Client: Which surface of the target, the polymer-forming cytoskeletal protein from the FCB group, does this minibinder cover?

Consultant: It covers a patch of neighbouring strands and the loops beside them. Greasy valine, leucine and methionine side chains sit there among charged lysines and glutamates, and exposed strand backbone is available for pairing. Everything here, structures and outcomes alike, is computed: each verdict on binding is a model's estimate of the interface, not a measurement.

Client: These are the sequences I have.
Target: MQTKEKPTYTIIGTTTVIDGPVHVNGDIIIGGTIKSNIDAKGTVRIPEGGLVDGNIRAKEVHLNGRVTKGIYADEKIVLGIKSEFSGELVTKKLVVEEGAQISGKMQVTEKKANKIIESVNESE
Starting binder: SNESNVVLEINFKGGNLKLRITSKFEELMNDPESRKELFKILEQALPVIDSYLEKIGPKDEEAAKSIMRNKSEVEYLLKRLRELMQ

The predicted pose of the binder on its target:
């Protein structure tokens, strides 16, 4: 039988609070609250009501909730209609939808965002 | 589709920066409640454009010319938004 490559999912429910860093070897959907940094190999999706009080590092980030610090996505950031973002974002592709609330600095660059942030983290 | 909600897209691919201001952006300029958000979006896009132009301008005349049209469009829309928000 030919196996399909399936994405690995992690789903954080709307009533869940995680008070610590999250490392995911795959994709994650954050319906609840994460009170620290997120490092994902794949896509981070934050629907309306989701909150990340920390930095996000991922391949792609799709935001319809709230992020309080930086978003560093190697390939793409989508700031959706109900997104609230204040901080630095770095990516190769930025898509902004109506109603997105952006306050901070944007960097759209050919370099992978997580290579840039890796050098900063080594200073800490 | 979510494409109908997009107001701005910036994409760096294959050494090229492409910027697209959509018809939805232009539609929302007619909505006084949207103008402040549109202004902030464009304000933040200018440093992205300028950073690219510093790198590519002398080396690729066609790429520079293309993104310069986007810069002129952004500057024009910023001027219009300032006037509308008085």
């Amino acid at each position: 039988m030919q196996t399909k490559e399936k994405p690995t999912y992690t789903i954080i429910g709307t009533t869940t609070v995680i008070d610590g860093p999250v490392h995911v070897n795959g994709d994650i959907i954050i319906g609840g609250t994460i009170k620290s940094n997120i490092d994902a190999k794949g896509t981070v999706r934050i629907p309306e009501g989701g909150l990340v009080d920390g930095n996000i590092r991922a391949k792609e980030v799709h935001l319809n909730g709230r992020v309080t610090k930086g978003i560093y996505a190697d390939e793409k950031i989508v700031l959706g209609i109900k997104s609230e973002f204040s901080g630095e974002l770095v990516t190769k592709k930025l898509v902004v939808e109506e109603g997105a609330q952006i306050s901070g600095k944007m960097q759209v660059t050919e370099k992978k965002a997580n290579k840039i942030i890796e050098s900063v983290n080594e200073s800490e | 589709s979510n494409e109908s909600n997009v107001v701005l897209e910036i994409n760096f691919k294959g050494g090229n920066l492409k910027l697209r201001i959509t018809s939805k952006f232009e539609e929302l300029m007619n909505d006084p409640e949207s103008r402040k958000e549109l202004f902030k979006i464009l304000e933040q896009a200018l440093p992205v454009i300028d950073s690219y132009l510093e790198k590519i301008g002398p080396k690729d005349e066609e790429a520079a010319k293309s993104i310069m049209r986007n810069k002129s469009e952004v500057e024009y829309l910023l001027k219009r938004l300032r006037e509308l928000m008085q």

Consultant: In the starting model, the binder's first strand, residues 7 to 12, pairs with the target's backbone from Lys92 to Val96. Its second helix lays Ile41, Gln44 and Val48 over the target's Val96, Met106 and Val108. This design is the first incumbent, and each mutant is built on the incumbent of its moment.

Client: Start with that helix. In the model, does V48S tighten or loosen the complex?

Consultant: It is predicted to loosen it, by a large margin, so the incumbent stays. The binder's Val48 rests against the target's Met106 and Val108; with Ser48 the model finds no dependable placement. Probably the small, polar serine is a poor partner for two greasy side chains.

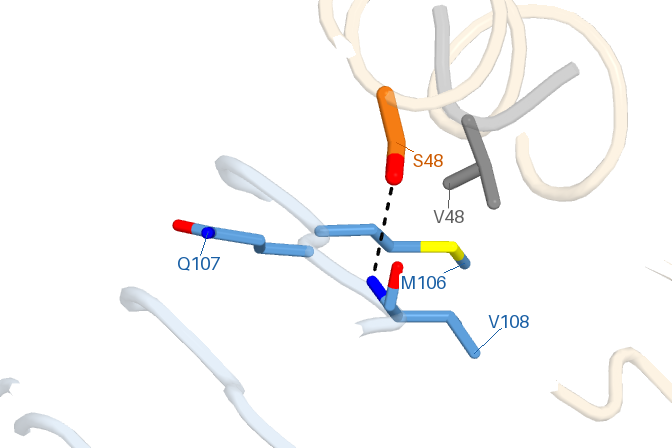
Close-up of V48S, with the old side chain gray, the new one orange, and the target's Met106, Gln107 and Val108 blue. These views use one predicted model apiece and draw its polar contacts as dashes; a bond that most other predictions lack is treated as absent in the text.

Client: Would I10R, in the first strand, hurt the binder's grip?

Consultant: Yes, the model expects much weaker binding, and the replacement is dropped. Ile10 pairs through its backbone with the target's Leu94 and covers Val108. Arg10 leaves no trustworthy pose, perhaps because it brings a positive charge to a greasy spot.

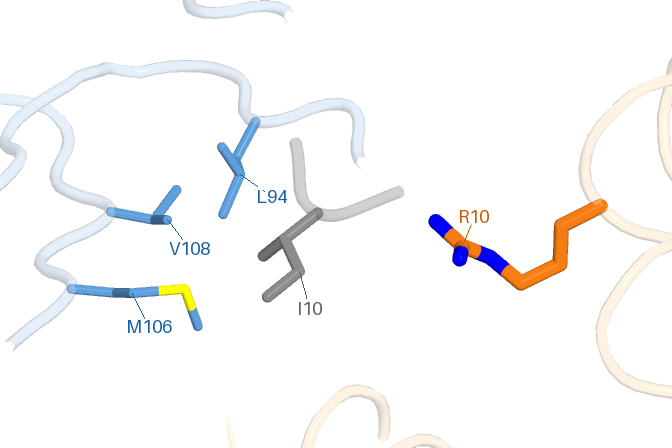
Close-up of I10R, laid onto the earlier design's pose, with the target's Leu94, Met106 and Val108.

Client: Would V6A + Q44F likely compromise the hold?

Consultant: Yes, severely, by the model's estimate; the incumbent stands. Val6, in the loop before the strand, touches the target's Val95, and Ala6 keeps only faint contact. Phe44 reaches a wide greasy group, including Leu79, Phe85 and Ile102, but the binder shifts and Ile10 loses Val108. The new contacts may not repay that shift, though the pair cannot show which replacement is to blame.

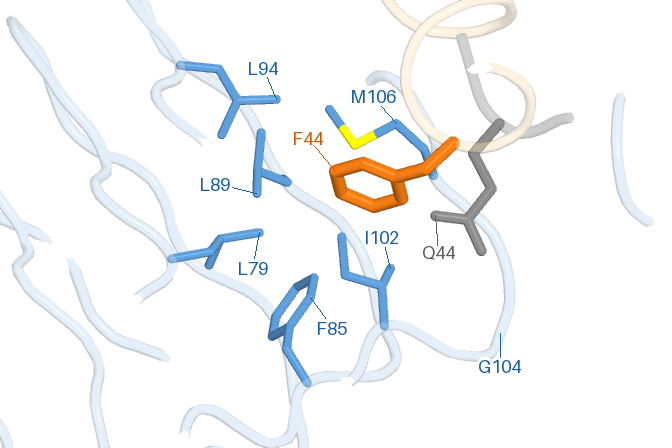
Close-up of Q44F, with the target's Leu79, Phe85, Leu89, Leu94, Ile102, Gly104 and Met106.

Client: Does I10D + Q44L tighten or loosen the modelled complex?

Consultant: It loosens it greatly, according to the prediction, and neither replacement is kept. Ile10 loses its place by Leu94 and Val108, Gln44 its contact with Met106, and no credible pose replaces them. A negative charge at 10 looks as unsuitable as a positive one, though Leu44's share is unknown.

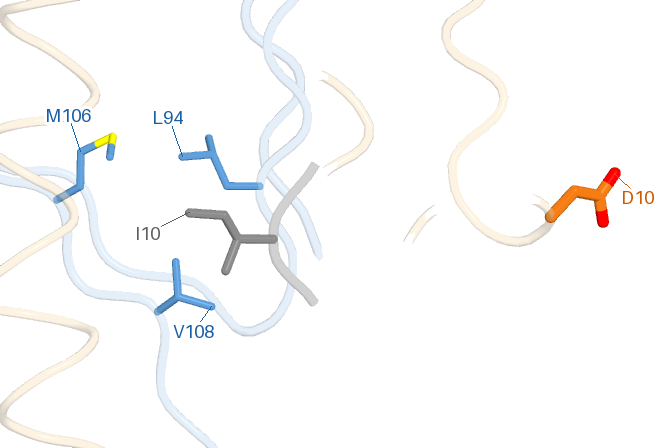
Close-up of I10D, laid onto the earlier design's pose, with the target's Leu94, Met106 and Val108.

Client: Would F12E, at the strand's end, weaken the grip?

Consultant: Yes, a large loss is predicted, so Phe12 remains. It pairs through its backbone with the target's Lys92 and lies across Val108, Thr109 and Glu110. Glu12 gives no reliable pose; it lacks the aromatic ring and may be repelled by the like-charged Glu110.

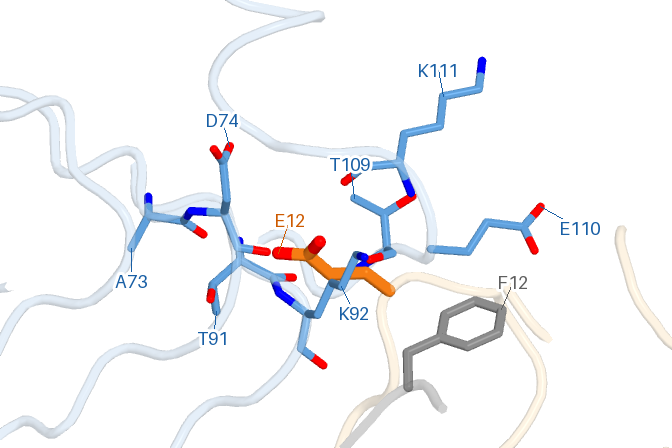
Close-up of F12E, laid onto the earlier design's pose, with the target's Ala73, Asp74, Thr91, Lys92, Thr109, Glu110 and Lys111.

Client: And F12P + Q44A: is the hold likely to suffer?

Consultant: Very likely, with much weaker binding predicted; the incumbent is unchanged. The contacts of Phe12 and Gln44 can no longer be placed with confidence. Proline suits a paired strand badly and also removes the ring, which may matter here, but the mutant does not separate that from Ala44.

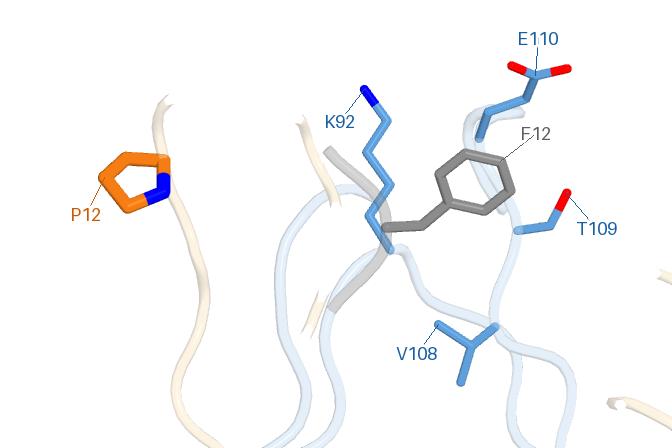
Close-up of F12P, laid onto the earlier design's pose, with the target's Lys92, Val108, Thr109 and Glu110.

Client: Does S4A + E37N tighten or loosen the complex?

Consultant: It tightens it by a large predicted margin, and both replacements are carried forward in a new incumbent. Residue 4 has no lasting target contact before or after. On the second helix, Glu37 only grazes Gly99, Ala100 and Gln101, whereas Asn37's side chain hydrogen-bonds to the backbone of Ala100. The binder's Asn5 also gains contact with Ile81. The new hydrogen bond is a plausible reason, but the two replacements were never separated.

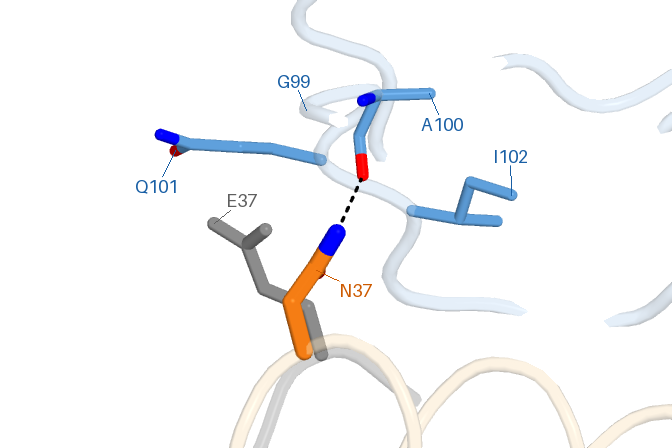
Close-up of E37N, with the target's Gly99, Ala100, Gln101 and Ile102.

Client: Would adding N11Y to that hurt the grip?

Consultant: No, it is predicted to improve it, plainly though less dramatically, and Tyr11 joins the incumbent. Both Asn11 and Tyr11 lie against the target's Lys93, but tyrosine's larger aromatic side chain probably covers it better. There is a price: the binder's Glu9 gives up its salt bridge with Lys93 and leans on Val95 instead.

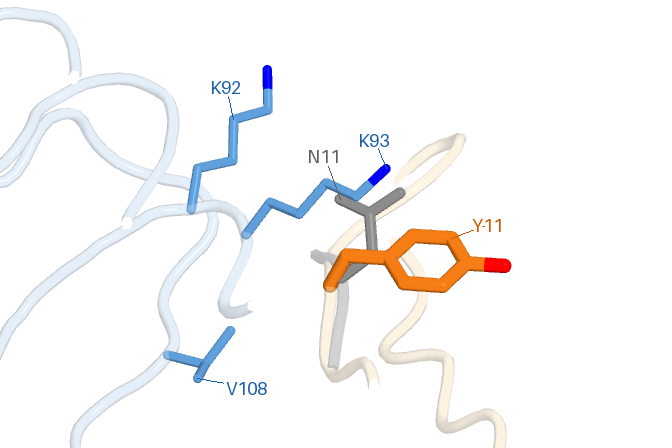
Close-up of N11Y, with the target's Lys92, Lys93 and Val108.

Client: Would S51R, further along the second helix, compromise the hold?

Consultant: Unlikely; the predicted hold stays about the same, and Ser51 is retained. Ser51 has no firm target contact, while Arg51's side chain hydrogen-bonds to the backbone of Met106 and Gln44 now touches Ile102. The contacts don't show why these additions bring no gain.

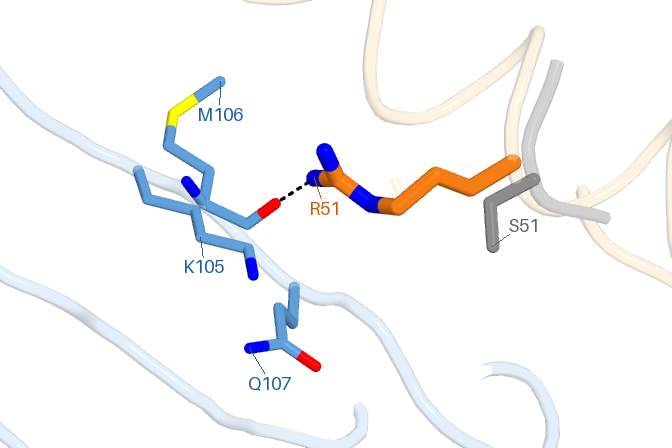
Close-up of S51R, with the target's Lys105, Met106 and Gln107.

Client: Back in the strand, does I10P tighten or loosen the complex?

Consultant: It loosens it heavily in the prediction, so Ile10 stays. Its backbone pairing with Leu94 and its contact with Val108 give way to no convincing pose. Proline brings no charge, so its poor fit within a paired strand is the likelier problem.

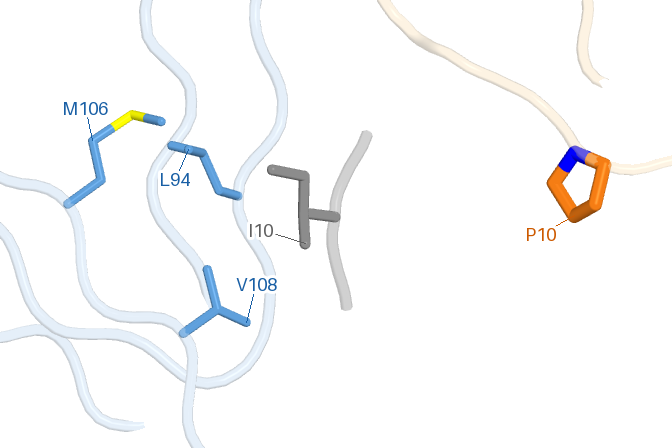
Close-up of I10P, laid onto the earlier design's pose, with the target's Leu94, Met106 and Val108.

Client: Would I10P + F12K hurt the grip?

Consultant: Yes, a large loss is predicted, and the incumbent holds. Neither Pro10 nor Lys12 can be placed reliably where Ile10 and Phe12 met Leu94, Val108 and Glu110. Since I10P alone already fails badly in the model, this mutant says little about Lys12, even though its charge could suit Glu110.

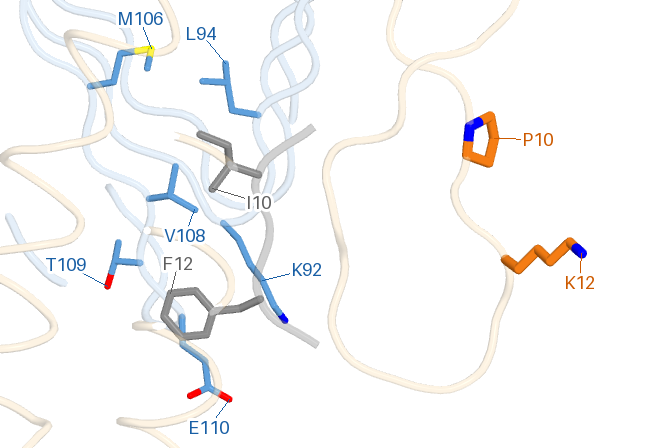
Close-up of I10P and F12K, laid onto the earlier design's pose, with the target's Lys92, Leu94, Met106, Val108, Thr109 and Glu110.

Client: Would N5S + Y11N likely compromise the hold?

Consultant: Yes, greatly, the model predicts, so both residues stay as they are. Asn5 touches the target's Ile81 and Glu97 and pairs through its backbone with Glu98; Tyr11 covers Lys93. Neither new residue has a confident position. Y11N merely undoes an earlier, more modest gain, so much of the loss probably involves Ser5, whose side chain is smaller.

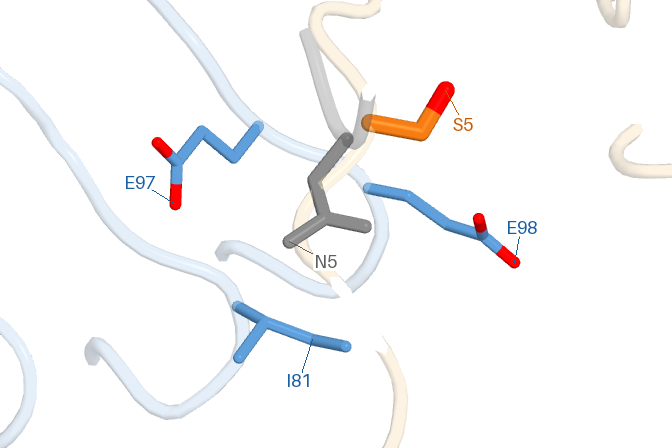
Close-up of N5S, with the target's Ile81, Glu97 and Glu98.

Client: Does E3H + K55E tighten or loosen the complex?

Consultant: Neither; the modelled binding is about the same, and the incumbent is kept. Residues 3 and 55 have no stable target contact in either version, which fits the flat result. Gln44 does pick up Ile102, without visible benefit.

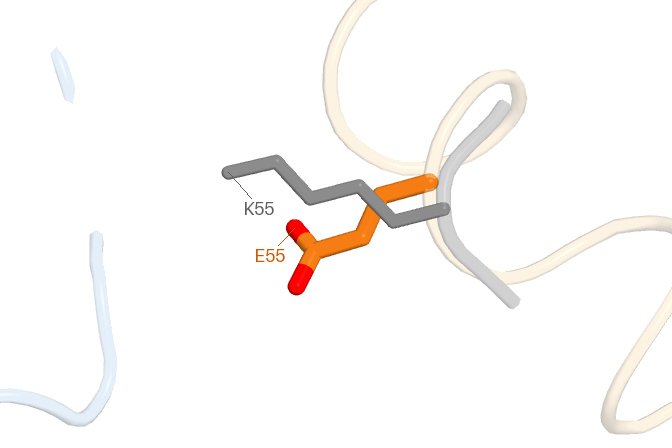
Close-up of K55E, with no target residue near enough to be drawn.

Client: Would K55E alone weaken the grip?

Consultant: No, binding is predicted to hold about steady, and Lys55 stays. Even reversing the charge changes little, presumably because the residue lies away from the target.

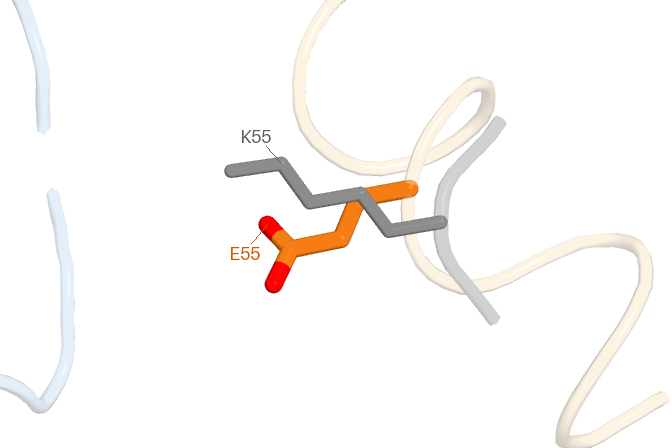
Close-up of K55E on its own, again with no target residue near enough to be drawn.

Client: Would L28K, on the first helix, compromise the hold?

Consultant: Unlikely; the hold is expected to stay about the same, and Leu28 remains. Both Leu28 and Lys28 rest against the target's Glu98. Lysine's opposite charge might be expected to help, but no gain is predicted and no salt bridge appears.

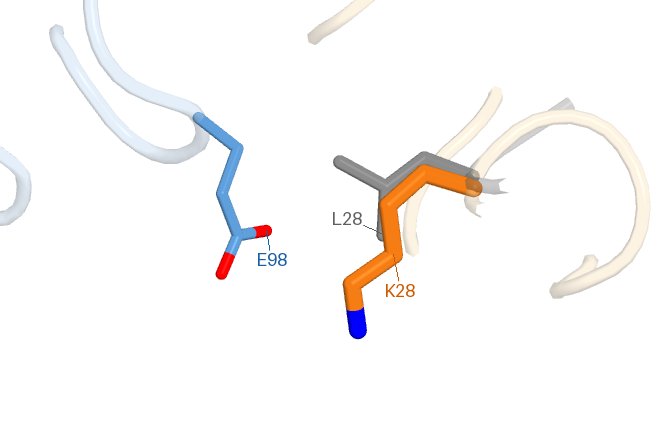
Close-up of L28K, with the target's Glu98.

Client: Does V6H tighten or loosen the complex?

Consultant: It loosens it, a plain predicted loss rather than a drastic one, so Val6 is kept. His6 still touches Val95 and adds Glu97, while Gln44 gains Ile102. More contacts, then, but a poorer result; perhaps the more polar histidine suits Val95 less well.

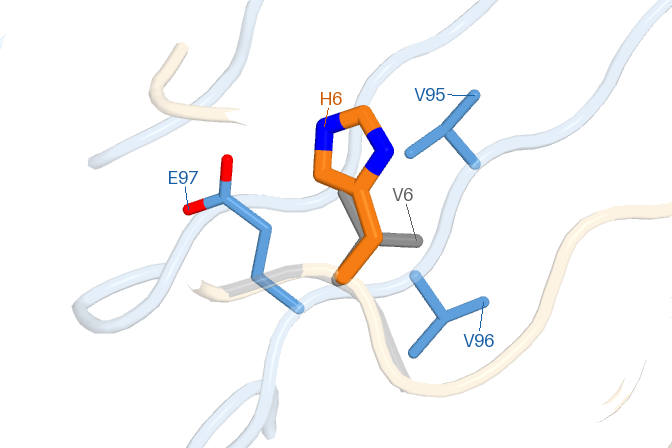
Close-up of V6H, with the target's Val95, Val96 and Glu97.

Client: Would L8T + N37F hurt the grip?

Consultant: Yes, badly, in the model's view, and neither is adopted. Leu8 pairs through its backbone with Val96, and Asn37's side chain holds the backbone of Ala100; neither replacement gets a dependable pose. Phenylalanine cannot make that side-chain hydrogen bond, a likely handicap, but Thr8 may contribute too.

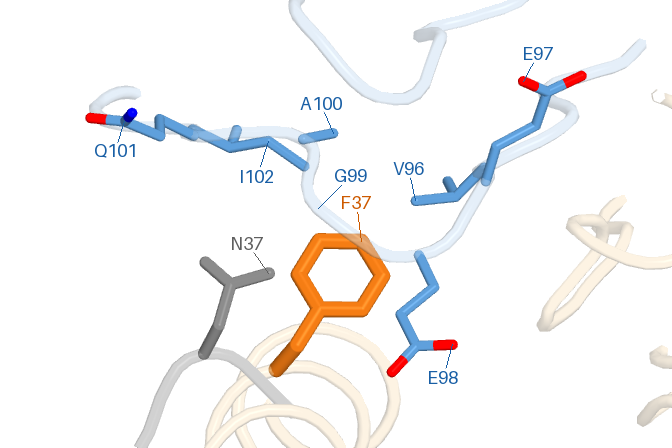
Close-up of N37F, with the target's Val96, Glu97, Glu98, Gly99, Ala100, Gln101 and Ile102.

Client: Would I10M + F12L, both still greasy, compromise the hold?

Consultant: Yes, with a large predicted loss; the incumbent stays. Met10 keeps the contacts of Ile10. Leu12 still touches Val108, Thr109 and Glu110 but loses the backbone pairing with Lys92, and the binder's Leu17 leaves Val108. New hydrogen bonds from Gly15, Ser34 and Tyr52 don't rescue it. The missing aromatic ring may matter, but the contacts don't fully explain so large a drop.

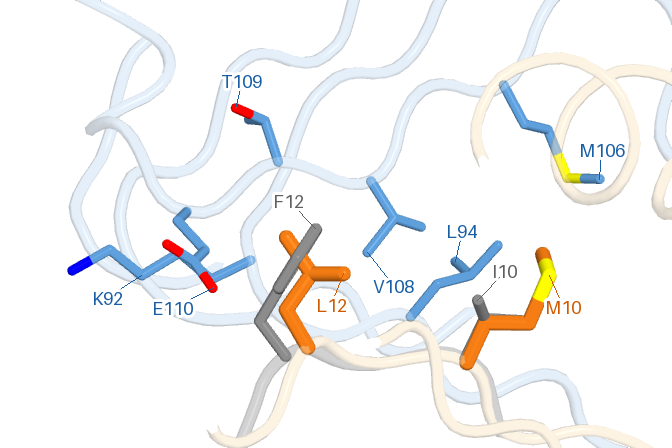
Close-up of I10M and F12L, with the target's Lys92, Leu94, Met106, Val108, Thr109 and Glu110.

Client: Which design is the overall best, then?

Consultant: The incumbent carrying S4A + E37N + N11Y, predicted to bind far better than the starting design.
Final binder: SNEANVVLEIYFKGGNLKLRITSKFEELMNDPESRKNLFKILEQALPVIDSYLEKIGPKDEEAAKSIMRNKSEVEYLLKRLRELMQ

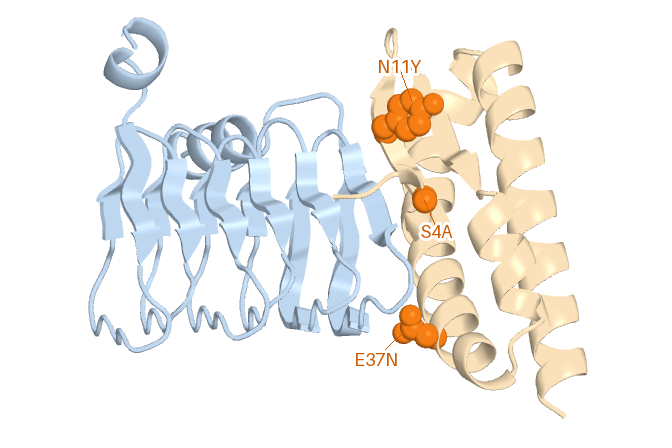
The whole final complex, target pale blue and binder pale orange, with the side chains that differ from the start as orange spheres.

Client: What does this target want from a binder?

Consultant: The predictions favor a strand that pairs with the target's backbone from Lys92 to Val96, with greasy side chains where it meets Val108. Position 10 favors isoleucine; charge and proline both fare badly, and methionine was tried only alongside F12L. Position 12 favors phenylalanine: glutamate alone fails, and no mutant with another residue there does well. On the second helix, position 48 wants a greasy side chain such as valine, not serine, against Met106 and Val108.

At the edges, valine at 6 is preferred to histidine, and asparagine at 5 seems worth keeping. Tyrosine at 11 suits Lys93. Asparagine at 37 looks useful for reaching the backbone of Ala100, though its gain came with S4A and its failed replacement with L8T. Gln44 is best left alone for now, since its replacements were only tested in company. Positions 28, 51 and 55 tolerate the changes tried, so effort there promises little. Above all, avoid putting charge or proline into the central strand, and don't take extra contacts alone as a sign of better binding.